# Shaping a minibinder against Fur4

The target is Fur4, a protein from Clostridiaceae. The site studied here combines a largely nonpolar helical stretch with neighboring strands and loops, and the binder is a 75-residue miniprotein with three helices.

Target sequence: MDIEKYLRKYGIKVTQARLNILDILYKSESAINVEDLFQEYKKKNINVDLSTIYRTLELFENKKIIRKFDLDKGRYSYAVIRKNHKHILQCKVCEKQVEIDCPMQQIEEIIKSKTDFVLVDEELDFKISGICKDCRNKQLKP

Starting binder: SNHERVAMFTVEMLKELVADATTTRDVIDALKRLIGMLAGLVEKYRGRDFEAEAMARILKAGLEYIVRELERQLQ

The two are predicted to dock like this:
Amino acid sequence: MDIEKYLRKYGIKVTQARLNILDILYKSESAINVEDLFQEYKKKNINVDLSTIYRTLELFENKKIIRKFDLDKGRYSYAVIRKNHKHILQCKVCEKQVEIDCPMQQIEEIIKSKTDFVLVDEELDFKISGICKDCRNKQLKP
Amino acid sequence: SNHERVAMFTVEMLKELVADATTTRDVIDALKRLIGMLAGLVEKYRGRDFEAEAMARILKAGLEYIVRELERQLQ
């Protein structure tokens, strides 16, 4: 993954702090709280203050790059948003598509917080057909 | 919307069922209970609310996958 290209795609000025934080988040198998993120910086001998970390996480959340999770510890943890948890429903009658946002990423993070479970990314991008609310309130047309 | 309620119910129920979990087996047992509840929601919304049925089916399938992977790792 080219982290610089990813940041530019979202219109974010590239800085070393932003590259480092996103790289750590992207490589992590589970959501990371701020304390663990700070410890990853110390392992790499990279000097950073907590205010820079919090501001960067806020920026990434506002840009929909990462999602914030309230896990059982009462502290927020963060992970890169995984697109494979959005599903497209298509109406058989009018062919309109509706996108629903599935909480499977949050469910996976809760489970990882309670086990040593290693989840492999998988694409669950299903195309699901049915009859939308508007068409069901109307008579179906053959 | 009912599909958003199914999603919220699933997240909140999972948090509750695993709150005291201390082993992976405890988590598997909690997931199996939640799978059963989602199967009920699939039937509740079948033929009535496609979006809610779809959400329940998607979540049930995802939890079933996770149970299989957790059980495989315990072997």
């Amino acid at each position: 993954m080219d982290i610089e290209k990813y940041l530019r795609k979202y219109g974010i000025k590239v800085t070393q702090a932003r590259l480092n934080i996103l790289d750590i988040l992207y490589k992590s198998e589970s959501a990371i709280n701020v304390e663990d993120l700070f410890q990853e910086y110390k392992k790499k001998n990279i000097n950073v203050d907590l205010s820079t970390i919090y501001r960067t996480l806020e920026l990434f959340e506002n840009k929909k790059i990462i999602r914030k999770f309230d896990l059982d510890k009462g502290r927020y943890s963060y992970a890169v948003i995984r697109k494979n948890h959005k599903h497209i429903l298509q109406c058989k009658v009018c062919e309109k598509q509706v996108e629903i946002d599935c909480p499977m990423q949050q469910i996976e993070e809760i489970i990882k917080s309670k086990t040593d479970f290693v989840l492999v990314d998988e694409e669950l991008d299903f195309k699901i057909s049915g009859i939308c609310k508007d068409c069901r309130n109307k008579q179906l047309k053959p | 919307s009912n599909h958003e309620r199914v999603a919220m119910f699933t997240v909140e129920m999972l948090k509750e069922l695993v709150a005291d979990a201390t082993t992976t087996r405890d988590v598997i047992d909690a997931l199996k209970r939640l799978i059963g509840m989602l199967a009920g929601l699939v039937e509740k919304y079948r033929g009535r609310d496609f979006e809610a049925e779809a959400m329940a089916r998607i979540l049930k399938a995802g939890l079933e996958y996770i149970v299989r992977e957790l059980e495989r790792q315990l072997q």

All structures and effects described here are model predictions, untested by experiment. Every mutation is in the binder, and each variant is built on and compared with the current lead, the best design so far.

## The loop and the first helix

What does serine in place of Arg48 do to the binder's loop? Predicted affinity is essentially unchanged, so the starting design remains the lead. The backbone of Arg48 hydrogen bonds to the target's Arg136, while serine makes no lasting contact, suggesting that this bond contributes little.

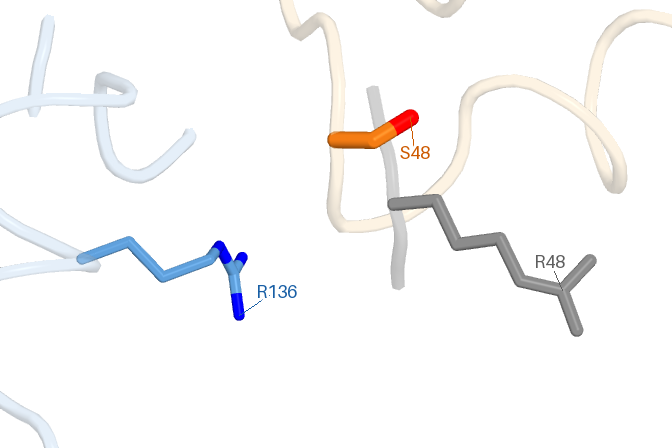
Serine in place of Arg48 near the target's Arg136, with the old side chain gray, the new one orange and target residues blue. Only one of the repeated predictions is pictured each time, with dashes for its possible hydrogen bonds; the text goes by what most predictions agree on, which may be fewer bonds.

How does tryptophan in place of Val11 fare on the first helix? Predicted affinity increases, and this variant becomes the lead. Valine touches the target's Pro103 and Gln106. Tryptophan keeps both, reaches Ile107 and hydrogen bonds to the backbone of Pro103. Some contacts shift elsewhere, but the likely benefit is a broad ring that covers nonpolar surface while also offering a hydrogen bond donor.

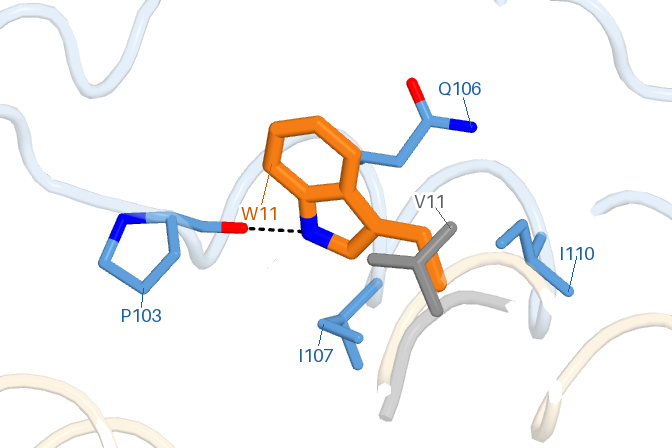
Tryptophan in place of Val11, with the target's Pro103, Gln106, Ile107 and Ile110.

## The long helices against the target

What follows from tyrosine in place of Val18 together with phenylalanine in place of Ile58? The pair is predicted to bind far worse. In the lead, Val18 rests on the target's Lys114, and Ile58 sits among its His87, Ile100, Pro103, Phe126 and Ile128. The variant cannot be placed reliably on the target. Crowding is plausible, but either ring could be responsible.

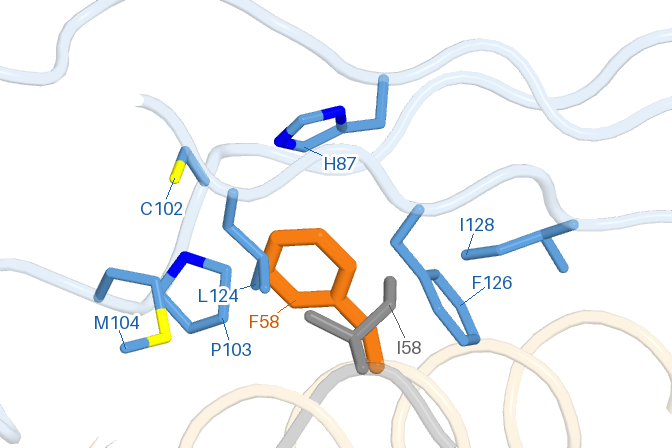
Phenylalanine in place of Ile58, with target residues including His87, Pro103, Phe126 and Ile128.

Does tyrosine in place of Phe50, early in the third helix, make a difference? Predicted affinity holds steady, and the lead stays. Both rings touch the target's Leu89, but tyrosine trades Gln90 and Ile128 through Gly130 for Ile131 and Cys132, apparently an even exchange.

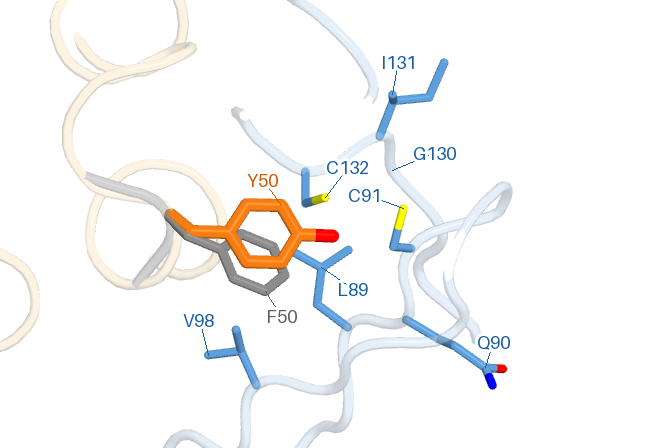
Tyrosine in place of Phe50 near the target's Leu89, Ile131 and Cys132, with the old binder laid onto the new pose.

What about leucine in place of Ile66, farther along that helix? It is predicted to bind about as well and is not kept. Leucine retains the target's Ile111 and adds Met104 and Leu119. Either aliphatic shape seems to suit this greasy patch, and the extra contacts bring no evident gain.

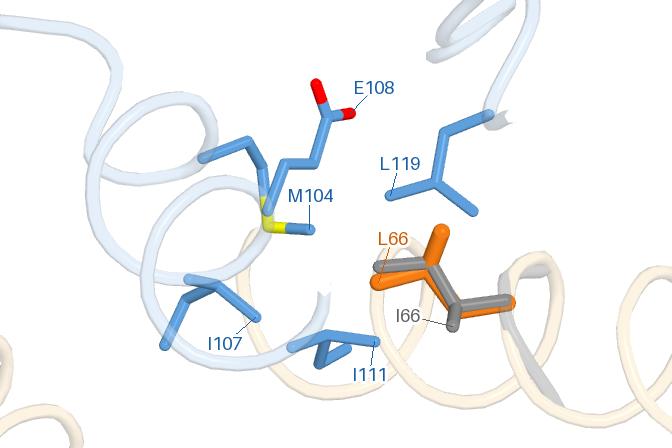
Leucine in place of Ile66, with the target's Met104, Ile111 and Leu119.

Next door, what comes of leucine in place of Tyr65? The complex is predicted to be about as stable, leaving the lead unchanged. Tyrosine only grazes the target's Val120, while leucine lies against Glu122 and Leu124. The position does not appear to need a ring.

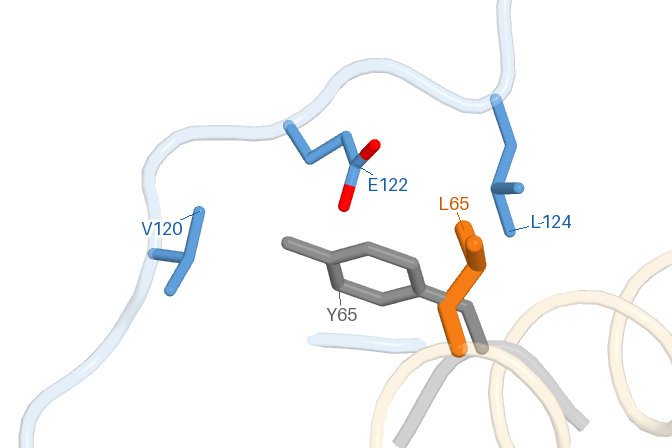
Leucine in place of Tyr65, with the target's Val120, Glu122 and Leu124.

## Across the target's helix and strands

How does the first helix respond to asparagine in place of Leu14 and arginine in place of Lys15? Predicted affinity barely moves, and neither is retained. Asparagine keeps leucine's contacts with the target's Ile107 and Ile110 and adds a hydrogen bond to the Ile107 backbone. Arginine still touches Ile110 but loses lysine's salt bridge and hydrogen bond to the target's Asp70. The effects may cancel, or both may be small.

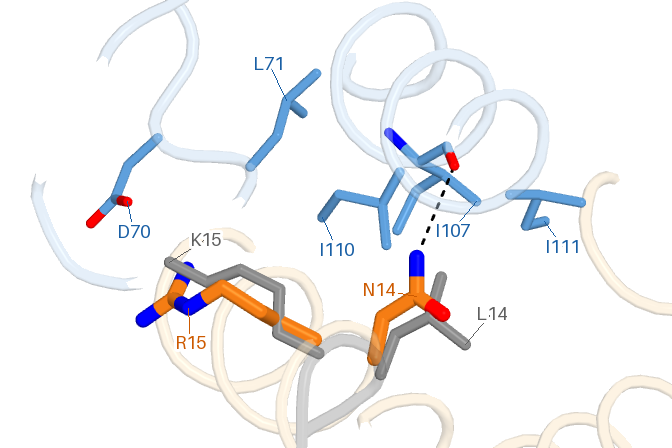
Asparagine in place of Leu14 and arginine in place of Lys15, with the target's Asp70, Ile107 and Ile110.

What happens with glutamine in place of Phe50 and proline in place of Leu59? Together they are predicted to destabilize the complex. Glutamine covers less of the target's strands, though it hydrogen bonds to the Gln90 backbone. Proline keeps leucine's contact with the target's Pro103 but loses Ile107. Since proline disrupts helical hydrogen bonding, it is a reasonable suspect, although it is not tested alone.

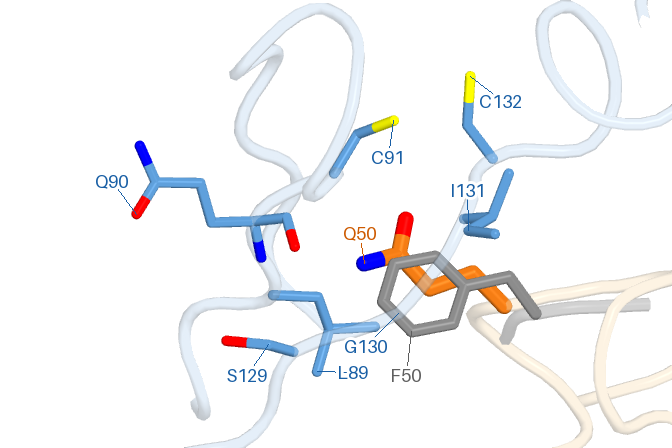
Glutamine in place of Phe50, with target residues including Leu89, Gln90 and Gly130.

What is the effect of phenylalanine in place of Gly47 combined with tyrosine in place of Leu70? This variant is predicted to bind better and takes over as lead. In the loop, glycine's backbone hydrogen bond to the target's Arg136 gives way to a ring lying against Ile131 and Arg136. Late in the third helix, tyrosine extends leucine's contact with the target's Phe117 to Ile111 and Thr115. Both rings plausibly bury more surface, but their contributions cannot be separated.

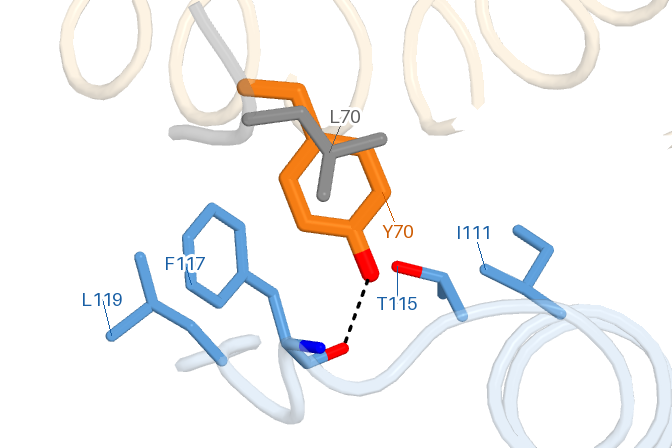
Tyrosine in place of Leu70, with the target's Ile111, Thr115, Phe117 and Leu119.

Where do isoleucine in place of Lys15 and tryptophan in place of Ile58 take the design? Predicted affinity decreases. Position 15 loses the target's Asp70 and Leu71, keeping only Ile110. Tryptophan retains the contacts of Ile58 and adds the target's Leu124 and Phe126, but the binder's Trp11 and Ala19 lose their hydrogen bonds to the target. The earlier variant with Arg15 lost Asp70 without a net cost, which hints that bulk at 58 is the trouble, without proving it.

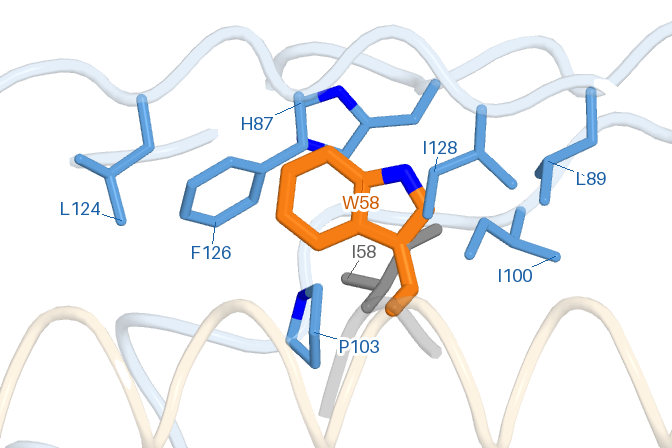
Tryptophan in place of Ile58, with target residues including His87, Ile100, Leu124 and Phe126.

## The second and third helices

Does arginine in place of Lys32, on the second helix, matter? Predicted binding is much the same, and the lead stands. Neither side chain makes sustained contact with the target, and the positive charge is conserved.

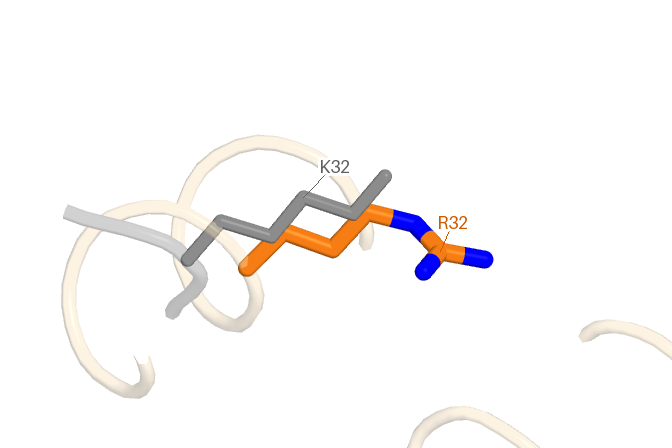
Arginine in place of Lys32, with no target residue close enough to be drawn.

How does glutamate in place of Phe50 behave? Predicted affinity stays level, so phenylalanine remains. In the current lead, the ring touches the target's Leu89 through Cys91, Val98, and Gly130 through Cys132. Glutamate keeps only Cys132 and hydrogen bonds to the Lys133 backbone. Position 50 thus seems more tolerant than its broad footprint suggests.

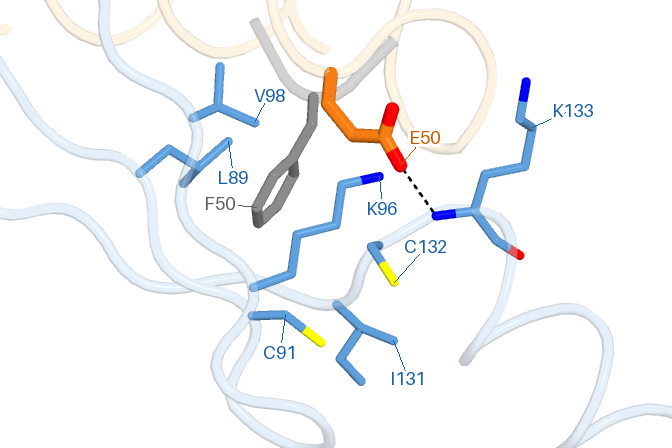
Glutamate in place of Phe50, with target residues including Leu89, Cys132 and Lys133.

And tryptophan in place of Leu63, midway along the third helix? It is predicted to destabilize the complex severely. Leucine only brushes the target's Met104 and Ile107. Tryptophan presses against Ile107, while the binder's Leu14 loses that residue, Val27 loses the target's Ile111, and Trp11 loses its hydrogen bond. The large ring may be disturbing the surrounding fit.

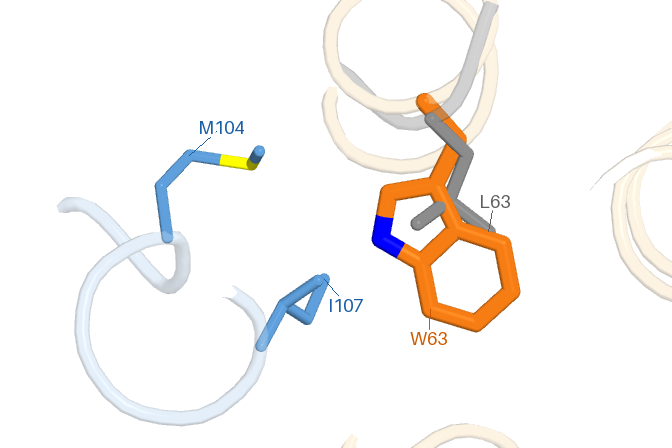
Tryptophan in place of Leu63, with the target's Met104 and Ile107.

## The face of the third helix

What changes with leucine in place of Ala54, opposite the target's strands? The mutation is predicted to stabilize the complex and joins the lead. Alanine touches only the target's Leu89. Leucine also reaches His87, Ile88, Val98, Glu99, Ile100 and Ile128, apparently filling a mostly nonpolar hollow that a methyl group leaves open.

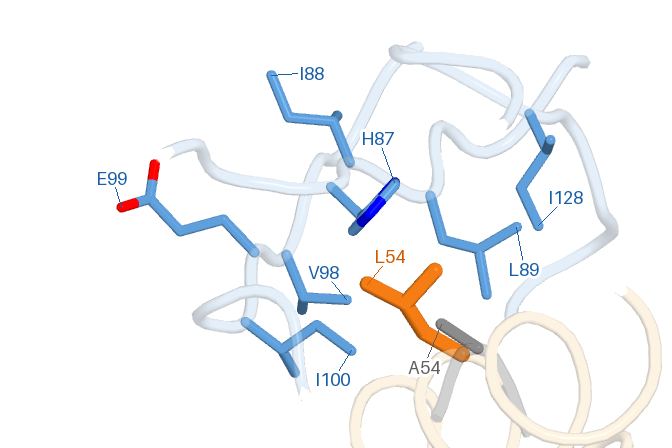
Leucine in place of Ala54, with target residues including His87, Leu89, Val98, Ile100 and Ile128.

How do glycine in place of Arg57 and phenylalanine in place of Leu74 perform together? The variant is predicted to bind worse. Arginine lies on the target's Ile128 and hydrogen bonds to the Ser129 backbone, whereas glycine just skims Phe126 and Ile128. Phenylalanine firms up leucine's faint contact with the target's Phe117. Losing arginine's contacts and loosening the helix could explain the decline, but neither mutation is isolated.

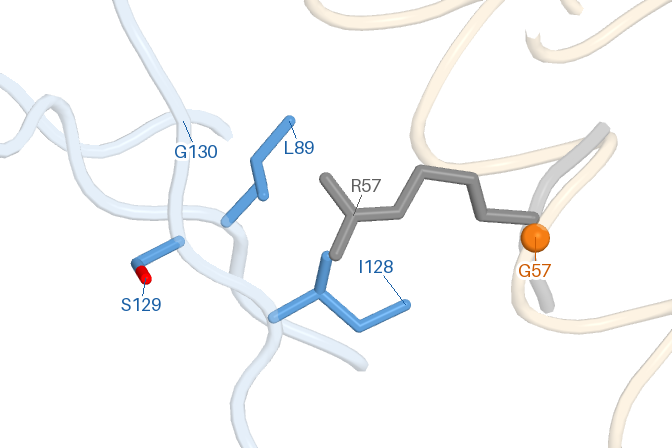
Glycine in place of Arg57, with the target's Leu89, Ile128, Ser129 and Gly130.

What does lysine in place of Leu63 bring? Predicted affinity decreases sharply. Leucine's light contacts with the target's Met104 and Ile107 give way to a complex with no dependable arrangement. Taken with the tryptophan result, this suggests a snug, nonpolar spot that accepts neither bulk nor charge, perhaps because it also supports the binder's fold.

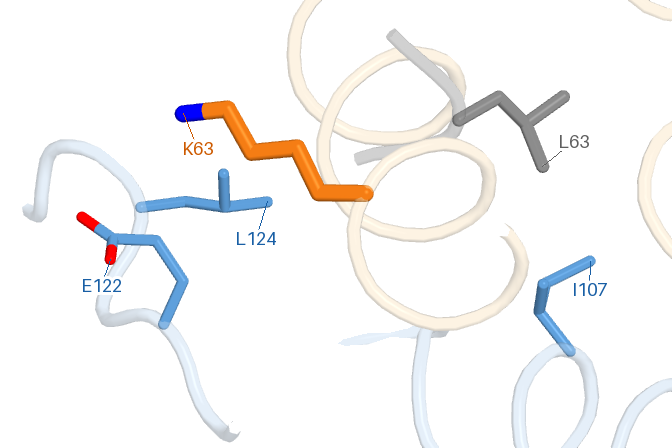
Lysine in place of Leu63 near the target's Ile107, Glu122 and Leu124, with the variant laid onto the earlier design's pose.

How does methionine in place of Leu54 compare? It is predicted to bind far worse. Of leucine's partners on the target, only Leu89 and Ile128 remain. The unbranched, flexible chain probably fits the hollow less well, though lost contacts do not fully explain so large a drop, given that earlier leads had only alanine here.

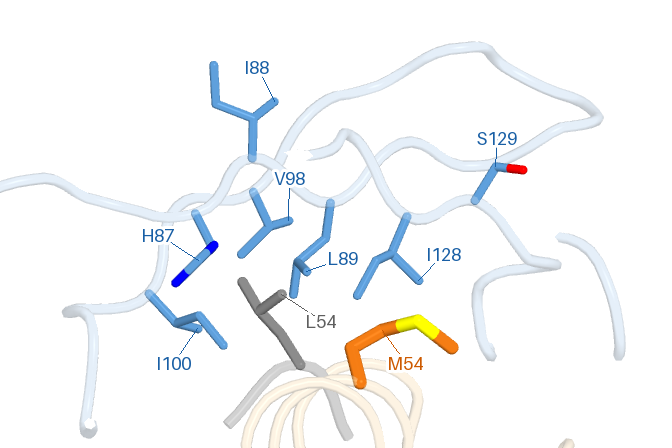
Methionine in place of Leu54, with target residues including Leu89, Val98, Ile100 and Ile128.

## What Fur4 asks of a binder

The best design carries Trp11, Phe47, Leu54 and Tyr70. It is predicted to bind far better than the starting binder, and its interface is modelled with confidence.

Final binder: SNHERVAMFTWEMLKELVADATTTRDVIDALKRLIGMLAGLVEKYRFRDFEAELMARILKAGLEYIVREYERQLQ

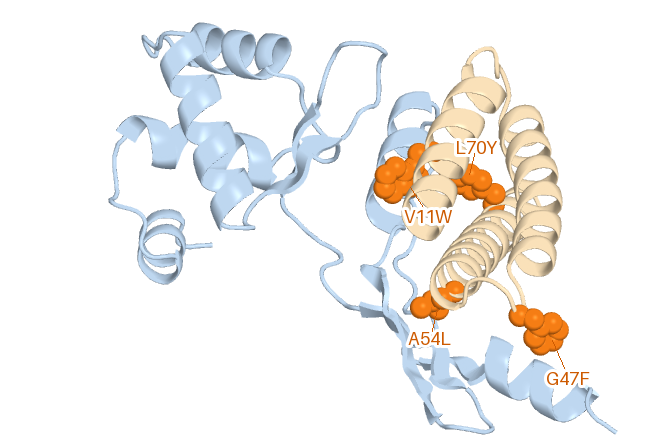
The final complex, with the target pale blue, the binder pale orange and side chains that differ from the start as orange spheres.

The predictions favor nonpolar side chains matched in shape to each patch. The clearest cases are tryptophan at binder position 11, covering the target's Pro103 to Ile107 region and donating a hydrogen bond, and leucine at 54, seated against the target's strands. Phe47 and Tyr70 are favored as a pair: the first lies on the target's Ile131 and Arg136, while the second meets Ile111, Phe117 and Leu119 and, in the final model, hydrogen bonds to Thr115.

The predictions also favor keeping the binder's Leu63 and, less certainly, Arg57, Ile58 and Leu59. Positions 32, 48, 50, 65 and 66 tolerate the single mutations tried. The clearest things to avoid are bulk or positive charge at 63 and methionine at 54. Aromatic rings at 58 and glycine or proline within the third helix are also suspect, though they appear only in paired mutations.